Interviewer: What surface does this nanobody cover on its target, the MmcQ/YjbR family DNA-binding protein from Brevibacterium?

The target sequence is: MDRDAVLAFVADEFSIEPDFSWMHHPDYAVLRHADTGKWFALVMDVPAEKLGLAGDAVHEVMNIKVDPDELDALLDGGGVLPAYHMHKGSWASVLLGDAEDALDAAEVQRLIRASFALTPGW

The starting binder is: QVQLQESGGGLVQPGGSLRLSCAASGSIPSNNYMGWYRQAPGKQREPVAISRSDGTIKYAEPVKGRFTISRDNAQNKVYLQMNSLKPEDTAVYYCWLYFYYTPDDSWGQGTQVTVSS

The predicted pose of the binder on its target:
């Protein structure tokens, strides 16, 4: 799944549109519960060096909240990195699009649903 | 680091009133949410009342018309006036602060509210 597919899935599944309110990165998409304002995902374009990856590519990345008990397994499996910009004990960065280790669509969707449940609205 | 300190909990008879207070200290961005969650024994923590710094307010359905949230932005305080209290309002009430531009929650240690004859 790429960035556009993630945003389309969230709009279809939860009826939530992205919020582009991050002043320093107007292309960053915040996905938040409509009622509480709690973030459940952040979609970004991040240079490889900022992620600790080789090369000079810019990666599509999604931050999601994770169950702490699942985090070590996710980080060991590939396609998931320690959180960029967020608390690394409760968030993770998922590589999207054409990244070599990118997770399949079903796993990306599972992680989005899990994050939504870990950050409940009303 | 942000620290939240609640006060005003206690034991009250049905139909009574309590006023909860919470003082926030530390580095607090101006665009934020402050509010109250509660947790009854054996239940999950649930939102009660939320006030955004822009003046937007939302109440949980069971407390609408009975509870009033207010804030003092200059002193970083939030209050919950609880009127017409019922036994089902018995819970630990937690002060909550959430930053709009970063996904950081802050929680108080909680204050017990018990509504009983």

Designer: A patch made mostly of loops, with a little strand, mixing charged side chains with tryptophans. The complexes are models, so every structure and binding outcome is predicted, not measured. Numbering runs sequentially along each chain, without an antibody scheme. Each round tests binder substitutions against the incumbent, the best design so far.

Interviewer: Take I to S at position 50, Y to S at 59, Y to F at 100 and Y to M at 101. Is the effect on predicted affinity positive, negative or null?

Designer: Negative, by prediction. These CDR2 and CDR3 changes remove ring hydroxyls and some bulk, but neither design has a reliable pose, so contacts cannot explain the result.

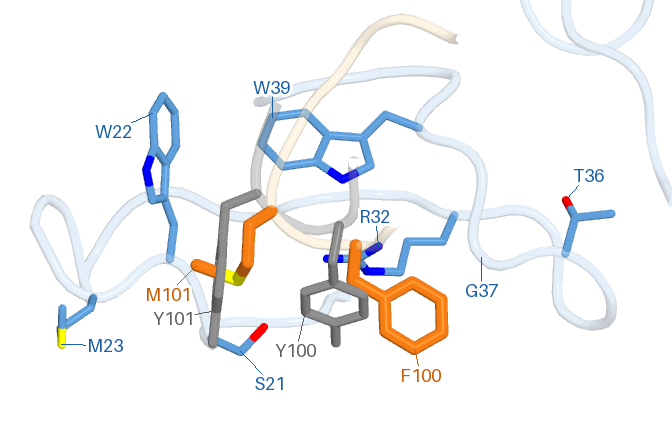
Y to F at 100 and Y to M at 101, old side chains gray and new orange, with target W22, R32 and W39 in blue. Each close-up shows one of several predicted models, with close polar atoms joined by dashes; the discussion ignores those that don't recur across predictions.

Interviewer: Frankly, are Y to T at position 33, Y to K at 98 and D to E at 105 bad news?

Designer: Yes, predicted binding suffers. Aromatic rings in CDR1 and CDR3 give way to polar groups and an acid lengthens, with no dependable placement emerging.

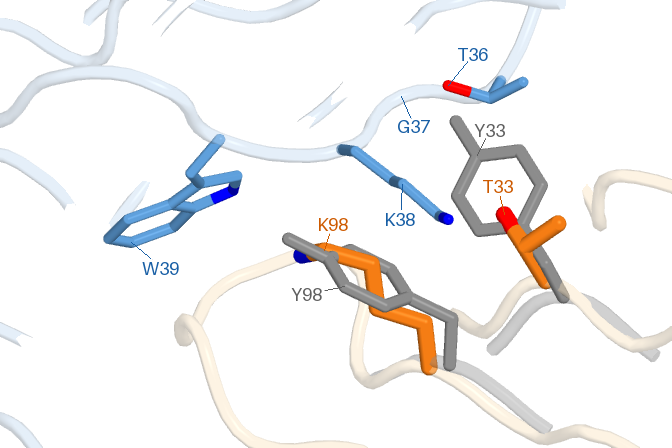
Y to K at 98 and Y to T at 33, with target T36 through W39.

Interviewer: Would one anticipate lower predicted affinity from K to L at position 58, Y to R at 98, F to G at 99 and T to D at 102?

Designer: Yes, weaker binding is predicted. Glycine may loosen CDR3, though the pose is too uncertain to tell.

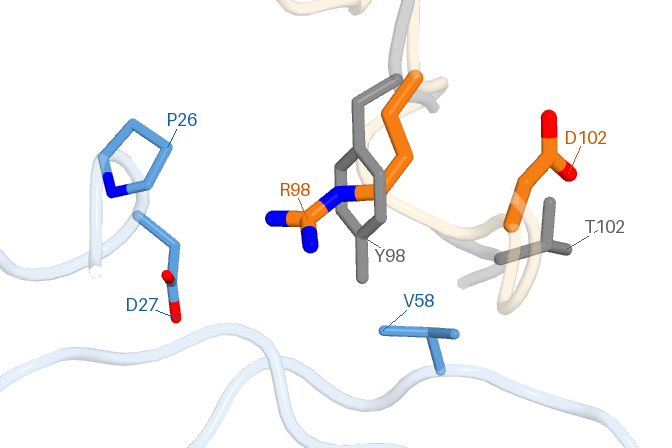
Y to R at 98 and T to D at 102, overlaid in the variant's pose, with target P26, D27 and V58.

Interviewer: Do I to F at position 50 and Y to P at 98 cost us anything?

Designer: Yes, modelled binding drops. Phenylalanine adds bulk and proline restricts the backbone, but where either meets the target is unclear.

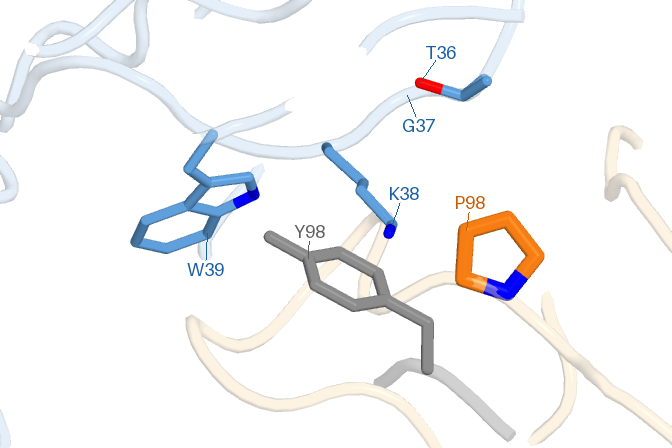
Y to P at 98, with target T36 through W39.

Interviewer: Which way does computed affinity move with I to P at position 50, Y to R at 100 and D to R at 105?

Designer: Down, in the prediction. CDR2 gains a proline and CDR3 becomes more positive, without a trustworthy pose to interpret.

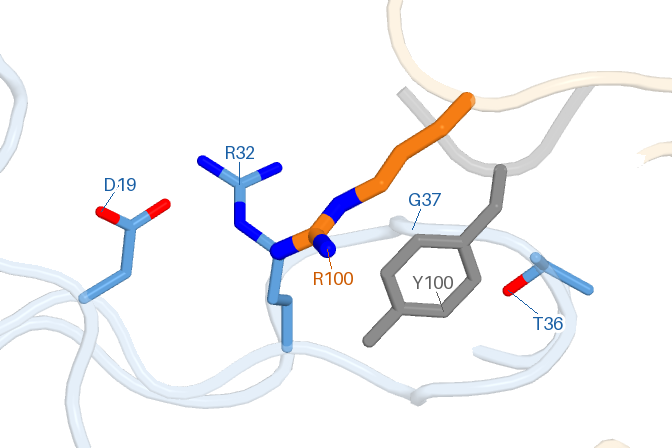
Y to R at 100, overlaid in the variant's pose, with target D19 and R32.

Interviewer: Are K to V at position 58, Y to H at 59, Y to R at 98 and Y to F at 101 bad news?

Designer: Yes, binding is expected to suffer. A positive charge effectively moves from CDR2 to CDR3, and the interface stays unresolved.

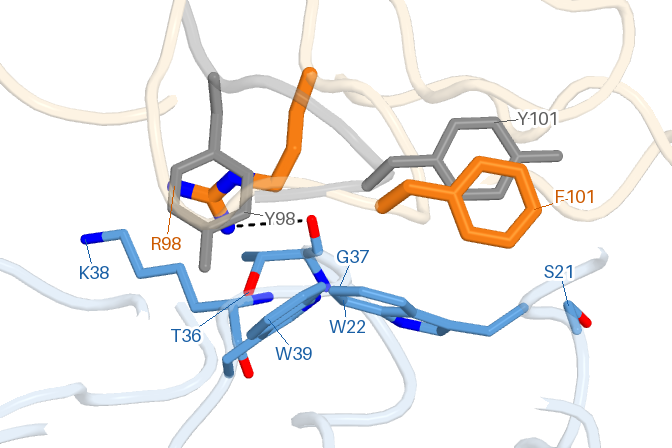
Y to R at 98 and Y to F at 101, with target W22, K38 and W39.

Interviewer: Is binding expected to weaken with Y to G at position 33, Y to S at 59, Y to L at 100 and P to N at 103?

Designer: Yes, that is the prediction. Less aromatic surface and looser loops might contribute, but no reliable contacts support the inference.

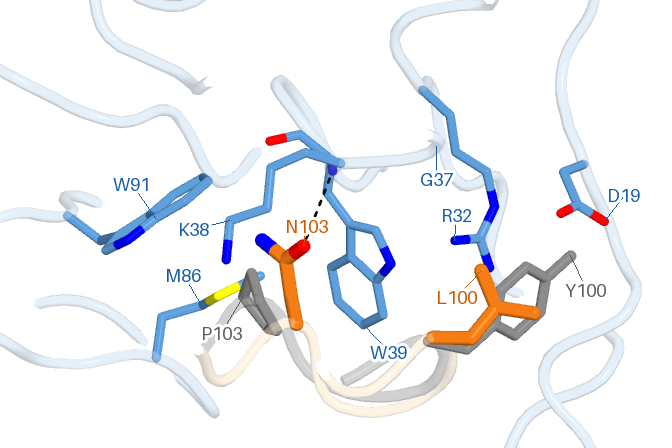
Y to L at 100 and P to N at 103, with target R32, W39 and M86.

Interviewer: Is there a cost to K to L at position 58, Y to R at 98, F to G at 99 and Y to F at 101?

Designer: Yes, predicted binding falls, again without a settled pose. Every variant with arginine at binder position 98 has lost, though always alongside other substitutions.

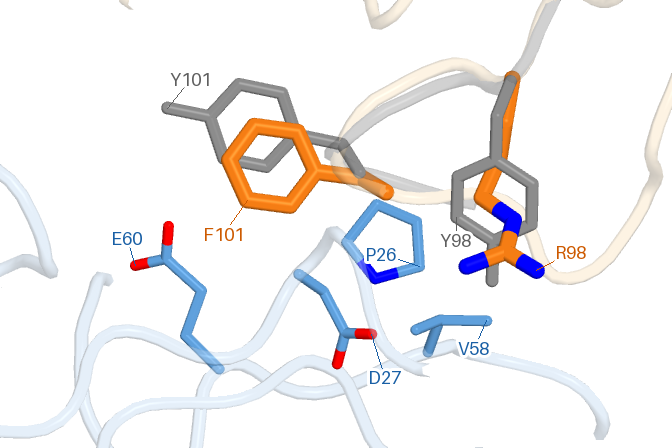
Y to R at 98 and Y to F at 101, overlaid in the variant's pose, with target P26, D27 and E60.

Interviewer: I to L at position 50 and Y to N at 100: positive, negative or null?

Designer: Negative, as computed. One reshapes a hydrophobic side chain and the other trades a ring for a small amide. The uncertain placement offers no explanation.

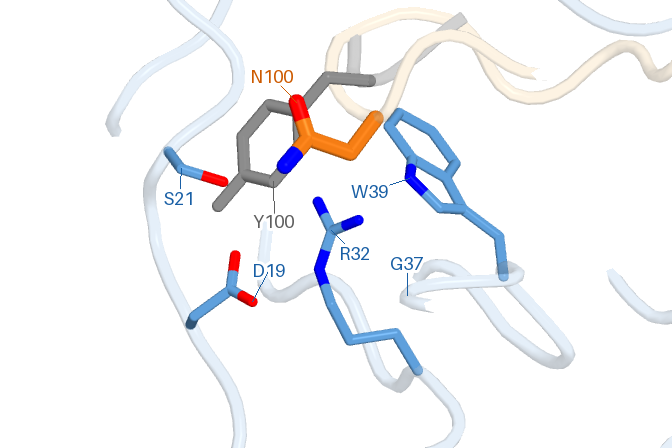
Y to N at 100, with target D19, S21 and R32.

Interviewer: Do Y to S at position 33, K to T at 58, Y to E at 100 and D to S at 105 spell trouble?

Designer: Yes, modelled binding suffers. Side chains shrink and charges move, with no credible contacts to compare. The starting design is still the incumbent.

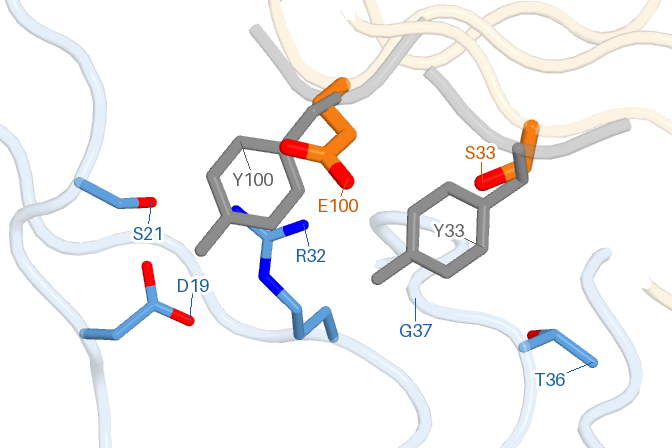
Y to E at 100 and Y to S at 33, with target D19, R32 and T36.

Interviewer: Would one anticipate a drop in modelled affinity with K to V at position 58, Y to M at 98, Y to P at 101 and D to Y at 105?

Designer: Yes, a drop is predicted. The substitutions remove charges and constrain CDR3, but the pose remains too doubtful to say what matters.

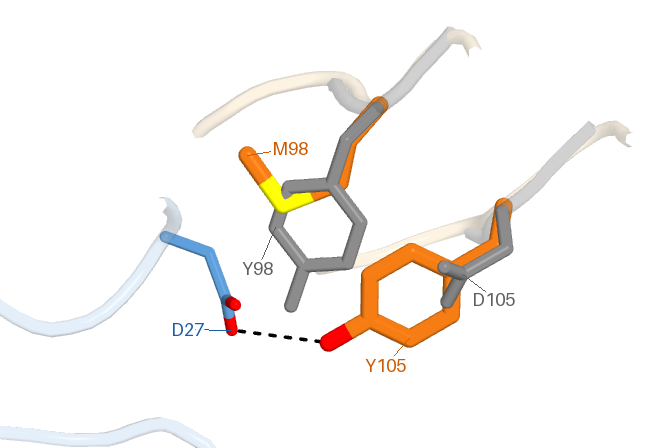
Y to M at 98 and D to Y at 105, overlaid in the variant's pose, with target D27.

Interviewer: Do Y to R at position 33, Y to R at 100 and Y to Q at 101 cost us anything?

Designer: No, they bring a large predicted gain, and this becomes the incumbent. A credible pose appears where there was none. In CDR1, binder R33 rests against target T36 and W122 and hydrogen bonds to their backbones. In CDR3, R100 forms a salt bridge with target D19, while its backbone hydrogen bonds to target R32 and W39. Binder Q101 only grazes that tryptophan.

Arginine's reach and hydrogen bond donors plausibly suit these loops, although binder R100 sits near the like charge of target R32. No single substitution earns the credit, and arginine at 100 lost earlier in different company.

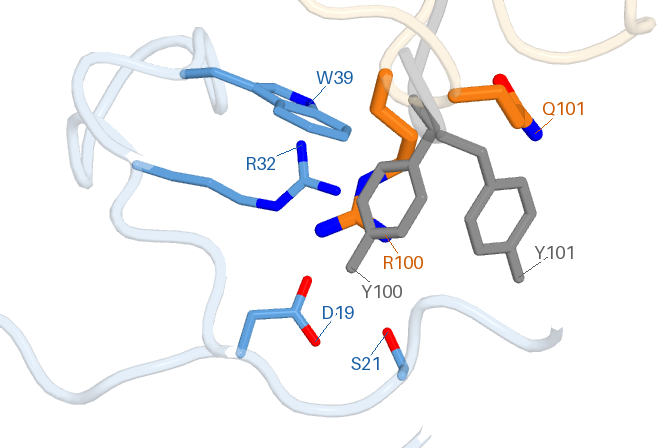
Y to R at 100 and Y to Q at 101, with target D19, S21, R32 and W39.

Interviewer: On that incumbent, what is the effect of Y to E at position 98 and R to N at 100?

Designer: Strongly negative, by prediction, and the pose is no longer dependable. Binder Y98 had lain against target K38 and hydrogen bonded to the backbone of target G37. Glutamate lacks that ring, and neutral asparagine cannot replace the salt bridge to target D19. Either loss could matter.

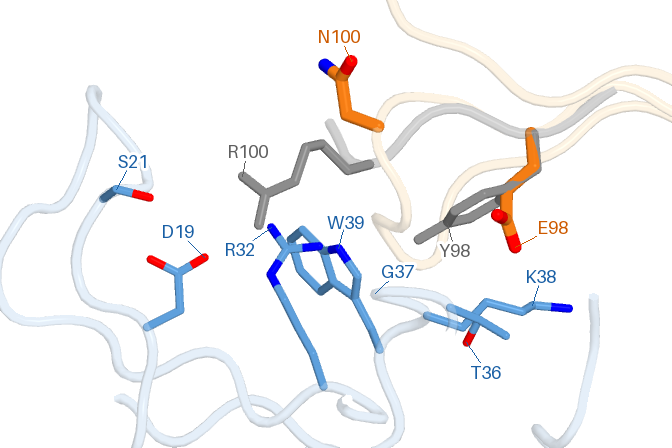
Y to E at 98 and R to N at 100, overlaid in the earlier pose, with target D19, G37 and K38.

Interviewer: Are I to T at position 50 and R to K at 52 bad news?

Designer: No, good news: predicted binding rises, and both carry forward. In CDR2, threonine leans on target W122 as isoleucine did. Binder R52 only brushed target D35, and K52 has no consistent contact in this model. The contacts don't explain the gain.

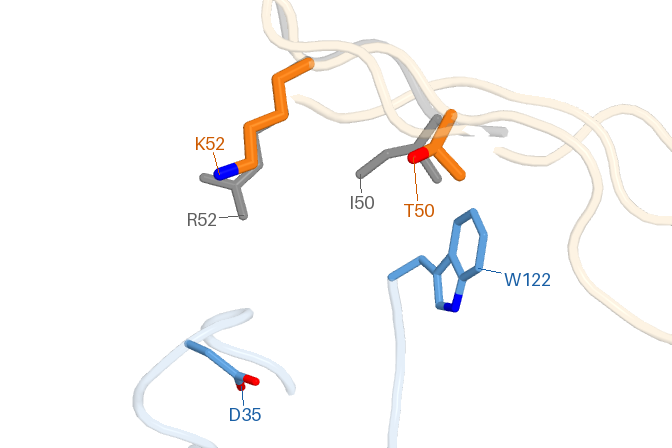
I to T at 50 and R to K at 52, with target D35 and W122.

Interviewer: Would binding be expected to weaken with P to S at position 29, N to I at 31, T to I at 50 and Y to I at 98?

Designer: No, better binding is predicted, and this is the new incumbent. Binder positions 29 and 31 make no lasting contact before or after. The restored I50 touches target T36 as well as W122. Binder I98 stays against target K38 but gives up tyrosine's packing on target G37 and its hydrogen bonds to the backbone there.

The pose also shifts. Binder N32 now meets and hydrogen bonds to target R32, binder R33 leaves target W122 and gains the backbone of target A34, and binder R100 escapes the nearby like charge. The benefit may come from this reseating as a whole.

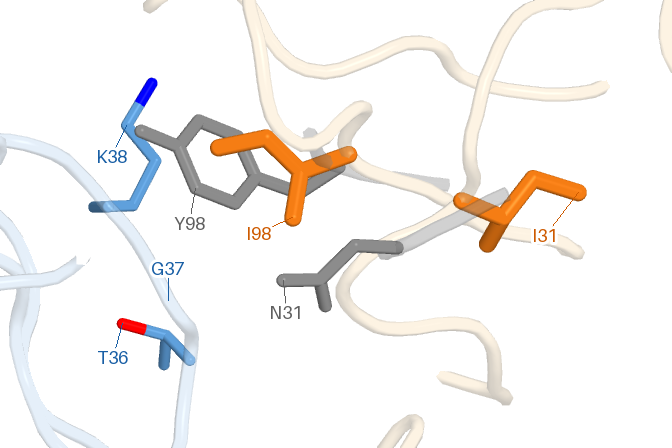
Y to I at 98 and N to I at 31, overlaid in the variant's pose, with target T36, G37 and K38.

Interviewer: Is there a cost to R to Y at position 33, R to Y at 100, Q to Y at 101 and T to D at 102?

Designer: Yes, a large predicted loss. Binder Y33 keeps the hydrogen bond to the target backbone at A34, but not at D35. Binder Y100 loses the salt bridge to target D19 and the hydrogen bond to S21. Binder Q101 had engaged target S21 and W22, whereas tyrosine merely skims target W39.

Elsewhere, binder N32 loses target R32, and binder K52 loses the salt bridge it makes with target D35 in the incumbent. New packing, including binder P103 against target W91, apparently cannot replace that polar network.

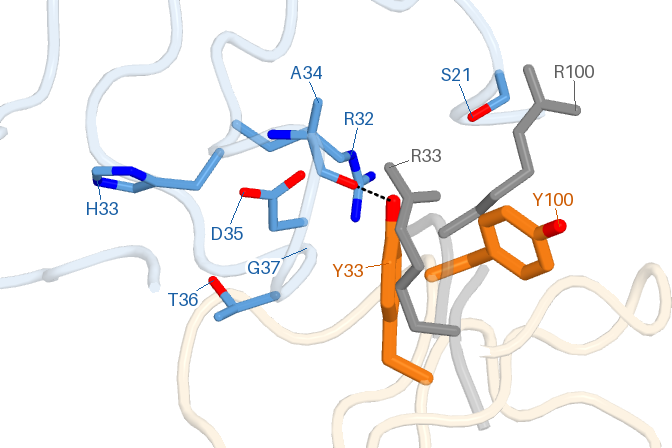
R to Y at both 33 and 100, with target S21 and R32 through G37.

Interviewer: N to G at position 32, R to G at 33 and I to A at 98: positive, negative or null?

Designer: Sharply negative in the prediction. Binder G32 lets go of target R32. Binder G33 loses arginine's hydrogen bonds and hardly reaches target T36, while A98 only brushes target T36 and K38. Binder K52 again loses its salt bridge. These replacements are probably too small to hold the target loop.

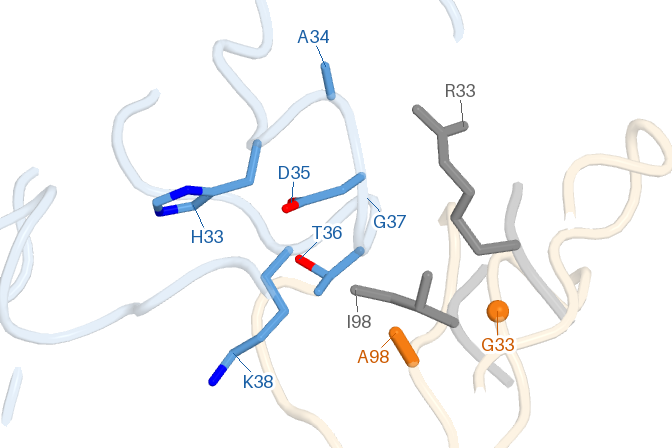
R to G at 33 and I to A at 98, with target H33 through K38.

Interviewer: Are I to K at position 50 and P to W at 103 bad news?

Designer: Yes, modelled binding suffers badly, and no reliable pose survives. Binder I50 had nestled against target T36 and W122, and binder P103 against target W39 and M86. A charge may be unwelcome at the first spot, or a large ring may crowd the second.

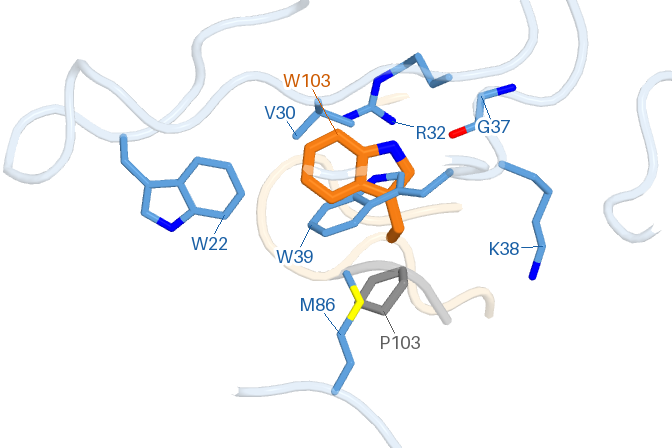
P to W at 103, overlaid in the earlier pose, with target W22, W39 and M86.

Interviewer: Should we anticipate lower predicted affinity from K to M at position 52, Q to L at 101 and D to Y at 105?

Designer: Yes, binding is predicted to be far weaker, and the placement becomes uncertain. In the incumbent, binder K52 and D105 form salt bridges with target D35 and K38 respectively, and binder Q101 hydrogen bonds to the backbone of target S21. Removing those charges and the amide is a plausible cause.

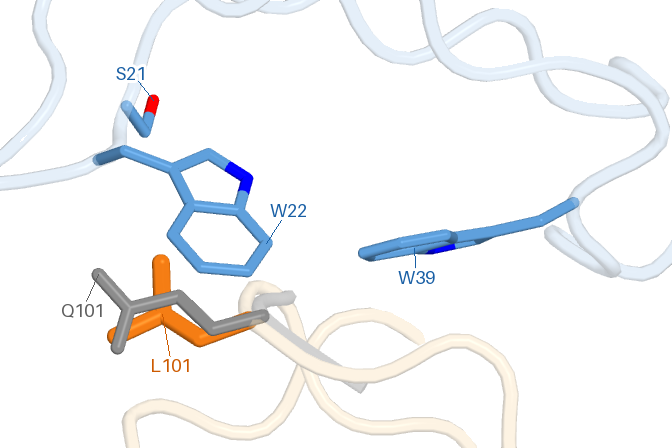
Q to L at 101, with target S21, W22 and W39.

Interviewer: Which design comes out best overall?

Designer: The incumbent from round fifteen, predicted to bind far better than the start, with moderate confidence in its interface. It carries S29, I31, R33, K52, I98, R100 and Q101, with position 50 back to isoleucine.

Its sequence is: QVQLQESGGGLVQPGGSLRLSCAASGSISSINRMGWYRQAPGKQREPVAISKSDGTIKYAEPVKGRFTISRDNAQNKVYLQMNSLKPEDTAVYYCWLIFRQTPDDSWGQGTQVTVSS

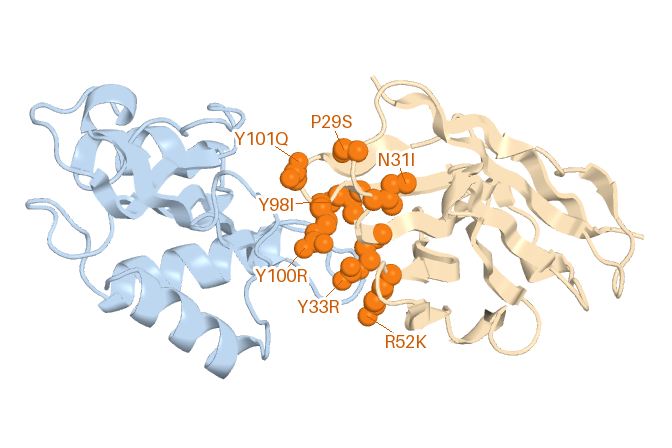
The final complex, target pale blue and binder pale orange, with side chains that differ from the start as orange spheres.

Interviewer: So what does this target want from a binder?

Designer: The predictions favor matched charges and hydrogen bonds to its loop backbones, though substitutions came in groups, so individual roles are inferred. That means arginine at binder position 100 for target D19, lysines at 52 and 58 for target D35, and aspartate at 105 for target K38. It also means a long donor, arginine, at 33 for the target backbone at A34 and D35, with amides at 32 and 101 for target R32 and S21.

Around these, they favor nonpolar packing: binder P47 and I50 on target W122, binder W96 on target T36, binder I98 along target K38, and compact binder P103 on target W39 and M86. They argue against combinations that restore the tyrosines at binder positions 33, 100 and 101, strip 32 and 33 to glycine, put charge at 50 and bulk at 103, or remove the salt bridge partners.